Reading the interface of a minibinder against a DUF2867 protein

The surface this binder covers is largely helical and hydrophobic, with aromatic and aliphatic side chains interspersed with arginines, and with loops and strands completing the site. It belongs to a DUF2867 domain-containing protein from Pseudomonadota. The binder has 67 residues and three helices. All structures and changes in binding described here are predictions, not measurements.

Target sequence: MQYSDQFLPQYQFREQHQRQIPATPQRVIIAAEHYRPEQDPFFRKMIQLREWPQRLLERTGCRPTSGHPPFSMDNFTLLERSHNFQLAYGLMGRFWEAGYGLTPVADIDFFTDTHLPGTARLLLTFQALPIDAQVSVLITETRVFCPDSASLKAFTPYWYLIRPVSGMIRRRMLSAIARNVTGG

Starting binder: MSLMEEFIEEFEEEFDDDDEDAKEMLAVLRRMAEEAGSSEESEFDAIERFFNFVYLFSFENEEEKKQ

Co-folded model of the target and the binder:
Amino acid sequence: MQYSDQFLPQYQFREQHQRQIPATPQRVIIAAEHYRPEQDPFFRKMIQLREWPQRLLERTGCRPTSGHPPFSMDNFTLLERSHNFQLAYGLMGRFWEAGYGLTPVADIDFFTDTHLPGTARLLLTFQALPIDAQVSVLITETRVFCPDSASLKAFTPYWYLIRPVSGMIRRRMLSAIARNVTGG
Amino acid sequence: MSLMEEFIEEFEEEFDDDDEDAKEMLAVLRRMAEEAGSSEESEFDAIERFFNFVYLFSFENEEEKKQ
Repeated sequence: MQYSDQFLPQYQFREQHQRQIPATPQRVIIAAEHYRPEQDPFFRKMIQLREWPQRLLERTGCRPTSGHPPFSMDNFTLLERSHNFQLAYGLMGRFWEAGYGLTPVADIDFFTDTHLPGTARLLLTFQALPIDAQVSVLITETRVFCPDSASLKAFTPYWYLIRPVSGMIRRRMLSAIARNVTGG
Repeated sequence: MSLMEEFIEEFEEEFDDDDEDAKEMLAVLRRMAEEAGSSEESEFDAIERFFNFVYLFSFENEEEKKQ
């Protein structure tokens, strides 16, 4: 049984990435928990670019935006930290909408027990497993469950469109975690 | 020049010409833009969706974010 099965056993979409890191599982999982994308210059530039269109529209006097916050990142809720080598994070929403449609997730029970029409659930897990006394493998897995045919139809094109980018984002994340553990 | 084209130019200026990760991001943005209407509102929504999906796969611990 996979670790992710505890939180989201049913899903239509799954992606997994891994990297060997010369450290104990405990050190690796701590580094994963402390990872921040803005530590990567690439993602800092992406954050700056995200604000550009809003600033342009305000300067030109164009119509108000759709009411979205100018820059708001509601991120994953920690669902579980287990045995000092496993982490689970959850997100719920209508991710395909321009407004993003996030549903606040209070805890693991809300994530696993709440079934909202049209609202997808996304699970992100980390496992650090020993290969030998000095090296661990860090495994990250993403699962998405769409609860009905309408949400599935809406999300499917975006999943396949974004896959090269999601893989790149995950590889950059794993590389940063490895650097943070090994000092560089 | 349209809002989308101005954004694409700004994107290209921010990254080196040989940044393969940036090229891949831009290719996805261009494909999402193909479904957008011609209005500035439609193009703005397409850019918003692009970043929403980028952030969907970005990870940030809420405690670290507040520091």

Each variant is made from the baseline, the best design so far, and compared with it. Edits always refer to binder residues.

1. Y55F, in helix 3, raises predicted affinity. The tyrosine lies against target R50, F71 and M73. The phenylalanine keeps R50 and M73 but exchanges F71 for target M46 and I47, so losing the hydroxyl may let the ring settle against these nonpolar side chains. Elsewhere, binder R49 gains a hydrogen bond to target Y158. This variant becomes the baseline.

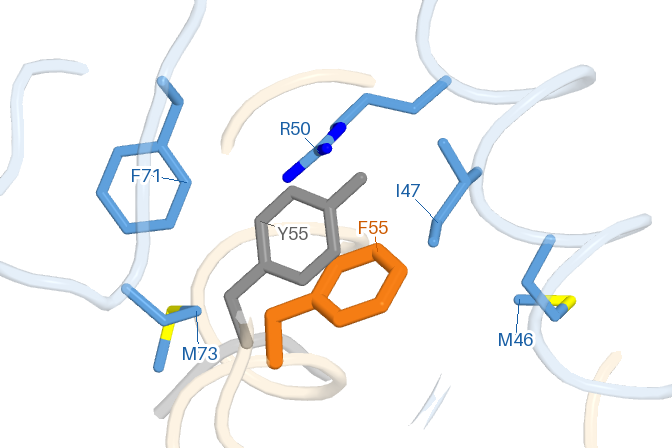
Y55F among target M46, I47, R50, F71 and M73, with the old side chain in gray, the new one in orange and target residues in blue. Dashes in these pictures mark polar contacts in a single prediction; only those that persist from model to model count as bonds in the text.

2. E6K, in helix 1, leaves predicted affinity about the same. Glutamate and lysine both rest on target W52, which suggests that the contact depends on the carbon stem they share more than on charge. The baseline stays.

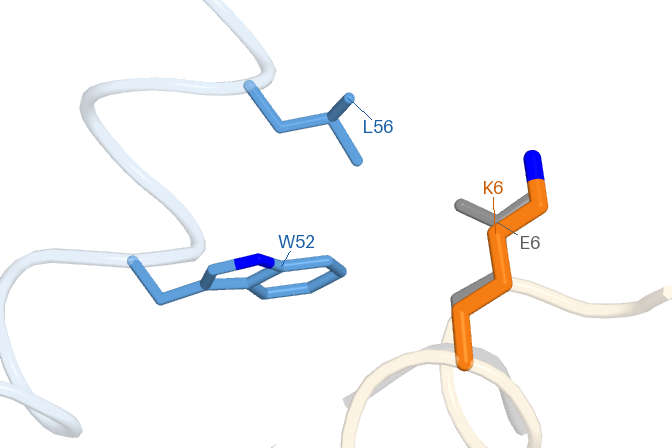
E6K beside target W52 and L56.

3. With L56V, in helix 3, predicted affinity falls. The leucine reaches target M73 and L122, whereas the valine touches target L91 and Y100 instead. Valine is shorter and branches close to the backbone, so it probably fills this hydrophobic space less well and suits the helix less. Leucine is kept.

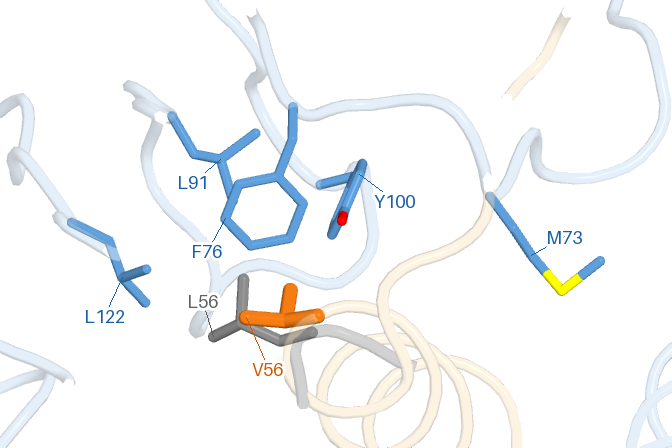
L56V with target M73, F76, L91, Y100 and L122.

4. E10K, F51L and F53W together lower predicted affinity. In helix 1, the lysine keeps the glutamate's contacts with target L49 and W52. In helix 3, L51 still meets target R50 and adds P53, but gives up M46 and L49. The bulkier binder W53 retains target F155, Y158 and I162 while losing F95 and W96. Poorer packing along helix 3 is a plausible cause, though no edit is tested alone. All three are dropped.

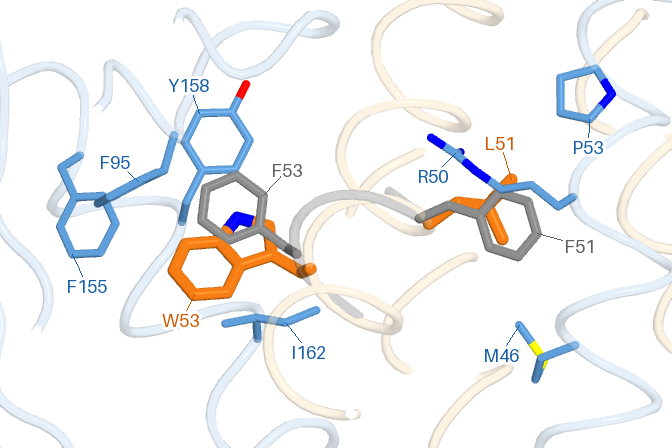
F53W and F51L with target M46, R50, P53, F95, F155, Y158 and I162.

5. Combining F7Y, D45H and L56F makes predicted affinity fall sharply. Binder Y7 stays on target L49 and W52, adding P53 and a hydrogen bond to the L49 backbone. In helix 3, H45 only grazes target P64, where the aspartate lay against A98. Binder F56 keeps target L122 but trades M73 for F71 and L91. The ring may be too bulky here, but the other edits could equally be responsible. The baseline is unchanged.

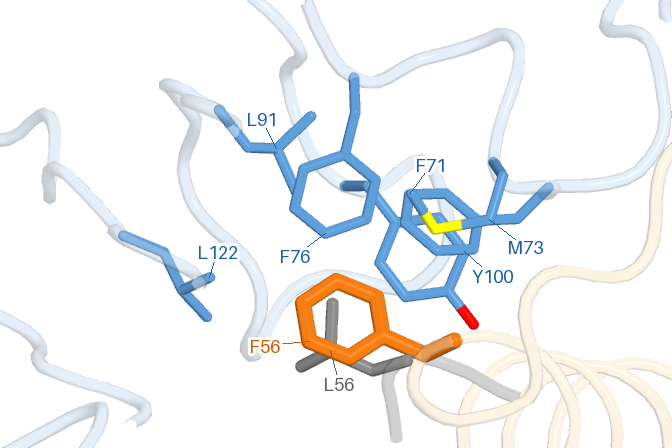
L56F with target F71, M73, F76, L91, Y100 and L122.

6. F7D, E10D and N52F bring a large fall in predicted affinity. In the baseline, binder F7 and E10 cover target L49 and W52, and binder N52 touches target F71. The variant cannot be placed reliably on the target, so its contacts are unknown. Short, charged aspartates would be poor cover for a hydrophobic patch, and a ring at binder position 52 might crowd its neighbours, but both ideas are conjecture. The set is discarded.

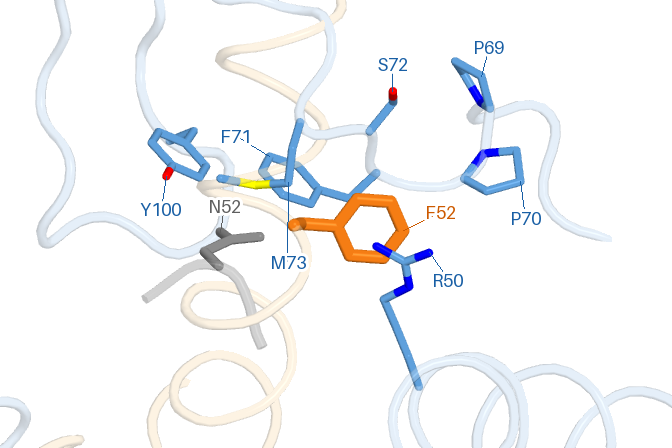
N52F, with the variant overlaid on the earlier design's pose, near target R50, P69, P70, F71, S72, M73 and Y100.

7. Predicted affinity holds steady with E10Q. Glutamine preserves the packing against target L49 and W52 and adds a hydrogen bond to W52. An exposed hydrogen bond often just replaces one made with water, which may be why it brings no clear benefit. Glutamate stays.

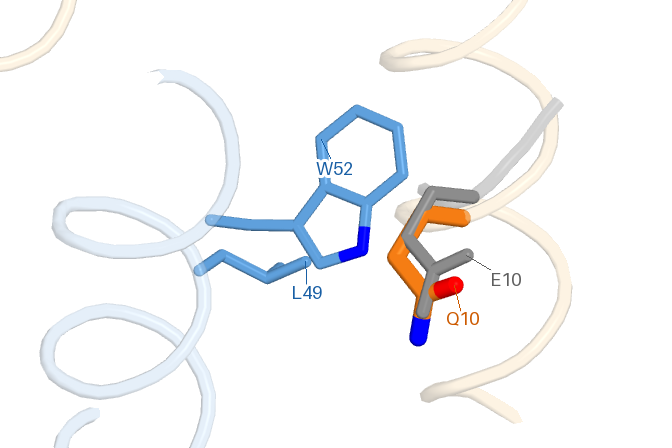
E10Q beside target L49 and W52.

8. E14M, in helix 1, has little effect on predicted affinity. The glutamate touches target L49. The methionine also lies along target K45 and Q48, and its backbone hydrogen-bonds to K45. This broader contact may be too exposed to bury much hydrophobic surface. The edit is not adopted.

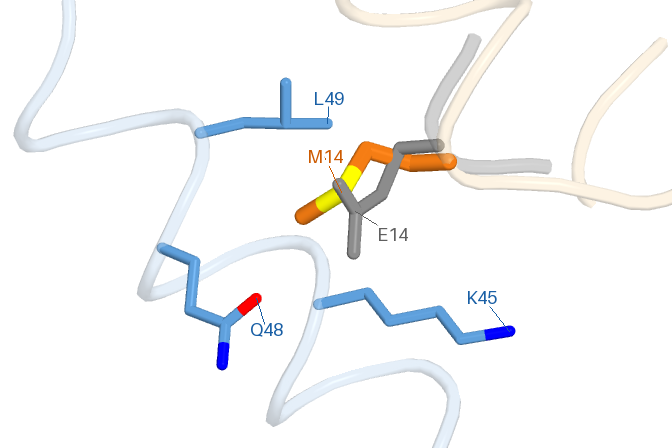
E14M with target K45, Q48 and L49.

9. When F11I, E24Y and D45Y are made together, predicted affinity falls steeply. In helix 1, I11 keeps target L49 but no longer reaches M46 as the phenylalanine did. In helix 2, Y24 merely brushes target P164, V165 and M168, whereas the glutamate sat against P164 and V165. Binder Y45 loses target A98 and finds no lasting partner. Each edit gives up some packing, so the loss cannot be assigned to one. None is retained.

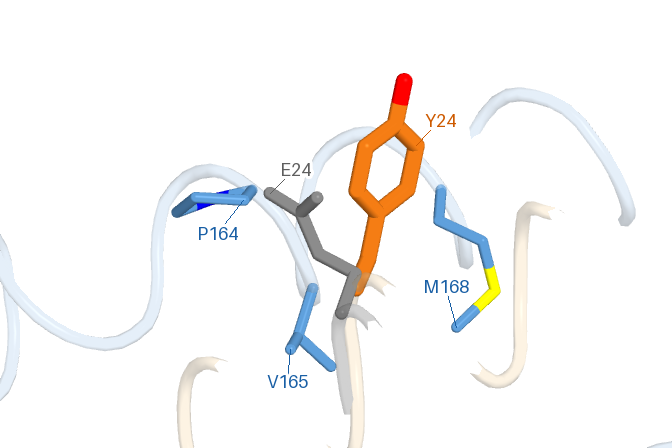
E24Y near target P164, V165 and M168.

10. M32K, in helix 2, lowers predicted affinity. Methionine spans target Y158, L161 and I162, but lysine holds only L161. The two are similar in length, so the likely difficulty is the charged tip, which prefers water to this nonpolar surface. The baseline keeps methionine.

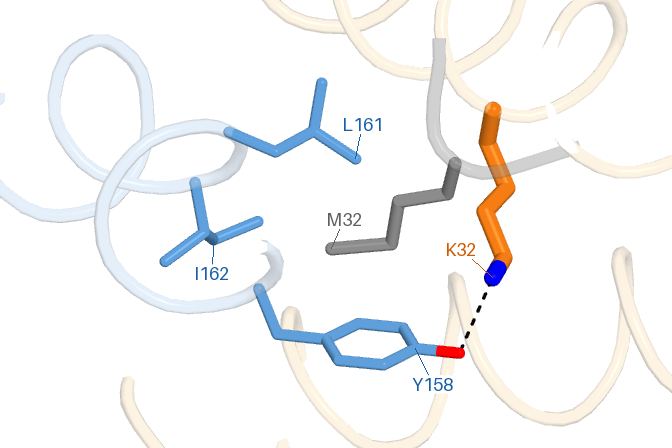
M32K with target Y158, L161 and I162.

11. For E60R, in the tail after helix 3, predicted affinity is essentially unchanged. The glutamate forms a salt bridge with target R50 and touches M73. The arginine keeps M73, reaches target P37, and pairs with target E38 and D74. Either charge finds a partner, so the exchange may simply balance out. It is not carried forward.

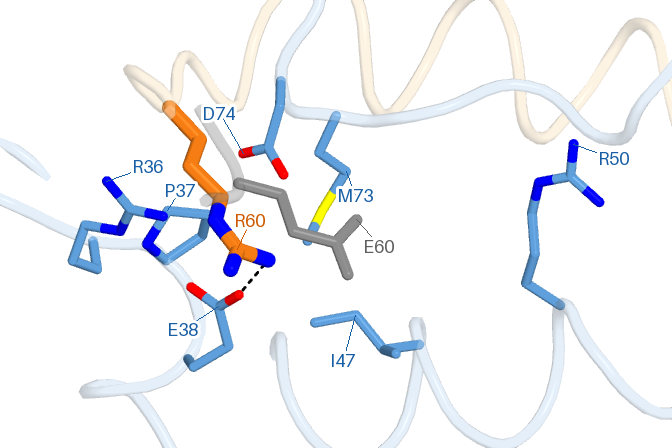
E60R with target R36, P37, E38, I47, R50, M73 and D74.

12. K65L, farther along the tail, makes no appreciable difference to predicted affinity. Neither side chain stays in contact with the target, so the added hydrophobicity has no evident partner. The baseline stands.

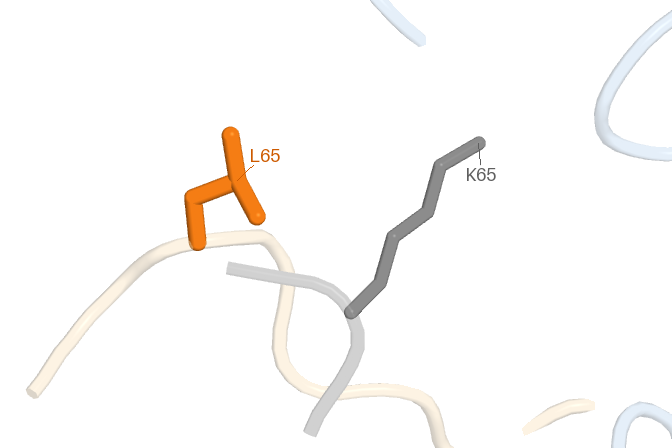
K65L, with the old binder overlaid on the new pose and no target residue close enough to draw.

13. With M32F, S58A and E60I, predicted affinity rises. Binder F32 lies against target Y158 and L161, keeping the position nonpolar although it loses I162. At the end of helix 3, the serine only skimmed target Y35, P37, F43, I169 and R170, while the alanine settles on F43. Binder I60 gives up the salt bridge to target R50 and has no persistent contact. Nearby, binder F59 shifts from target Y89 and F126 to M73. A better seat for the helix end could explain the gain, but no single edit can be credited. All three enter the new baseline.

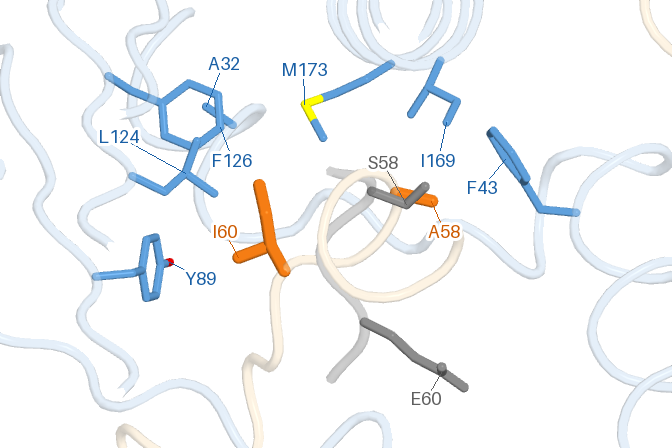
E60I and S58A, with the old binder overlaid on the new pose, near target A32, F43, Y89, L124, F126, I169 and M173.

14. F44L, F51T and F59M send predicted affinity far down. In helix 3, L44 keeps target P53 but loses Q54 and L57. Binder T51 hydrogen-bonds to target R50, replacing a ring that covered M46, L49 and R50. In the tail, M59 adds target L124 and M173 to the existing M73 contact. Lost aromatic packing along helix 3 may outweigh these additions, though the effects cannot be separated. The edits are set aside.

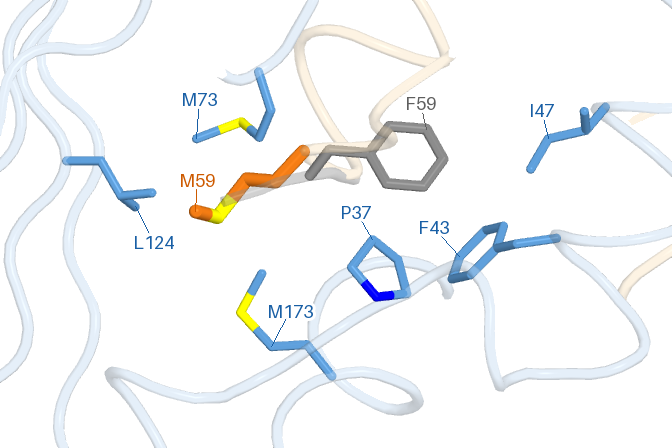
F59M with target P37, F43, I47, M73, L124 and M173.

15. F51Y, F55Y and E64S leave predicted affinity roughly level. Binder Y51 stays on target M46 and R50, losing L49 but hydrogen-bonding to the M46 backbone. Binder Y55 keeps target I47 and R50 and swaps M46 for F71 and M73. Binder position 64 remains unengaged. Undoing Y55F has no net cost in this setting, so either another edit compensates or the preference for phenylalanine depends on context. The baseline is retained.

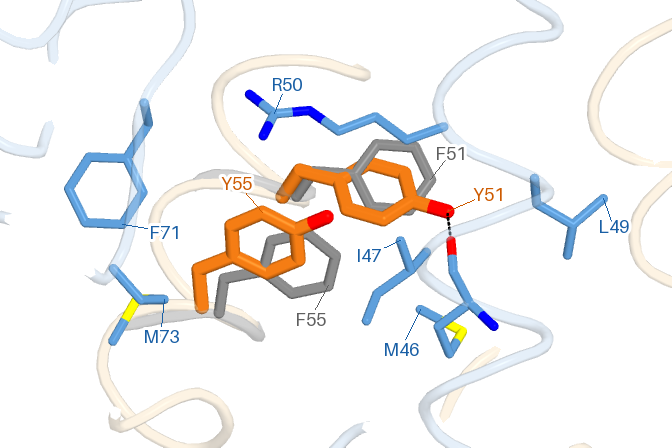
F55Y and F51Y with target M46, I47, L49, R50, F71 and M73.

The best design is variant 13, which carries M32F, Y55F, S58A and E60I. Its predicted affinity is far above that of the starting binder, and its interface is modelled with confidence.

Final binder: MSLMEEFIEEFEEEFDDDDEDAKEMLAVLRRFAEEAGSSEESEFDAIERFFNFVFLFAFINEEEKKQ

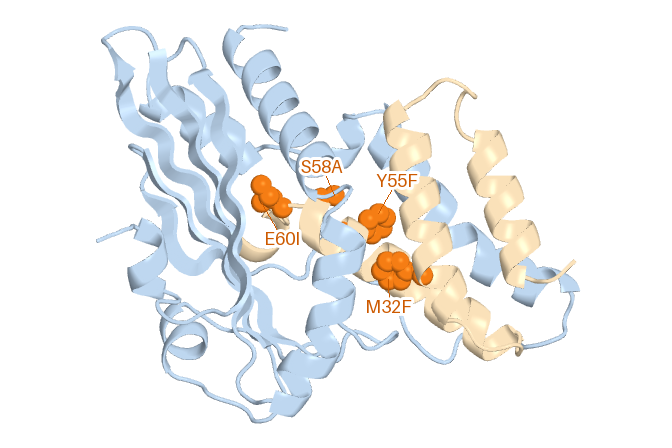
The final complex, with the target in pale blue, the binder in pale orange and side chains that differ from the start as orange spheres.

For this target, the predictions favor broad hydrophobic cover, centred on helix 3. Binder F44, F51, F53 and F55 supply rings for the target surfaces around P53, M46, W96 and I47, while binder F57, never varied, meets target W159 and I162. Binder F7 and F11 extend the cover over target M46, L49 and W52. Binder position 56 favors leucine, and position 32 a large nonpolar side chain against target Y158 and L161. Alanine at binder position 58 fits against target F43, though it is tested only in combination.

The predictions argue against lysine at binder position 32 and valine at 56. Less directly, they argue against replacing the rings at 7, 11, 44 and 51 with smaller side chains. Binder positions 6, 10, 14, 60 and 65 tolerate changes in charge, but the extra hydrogen bonds and salt bridges formed at some of them give no clear predicted gain.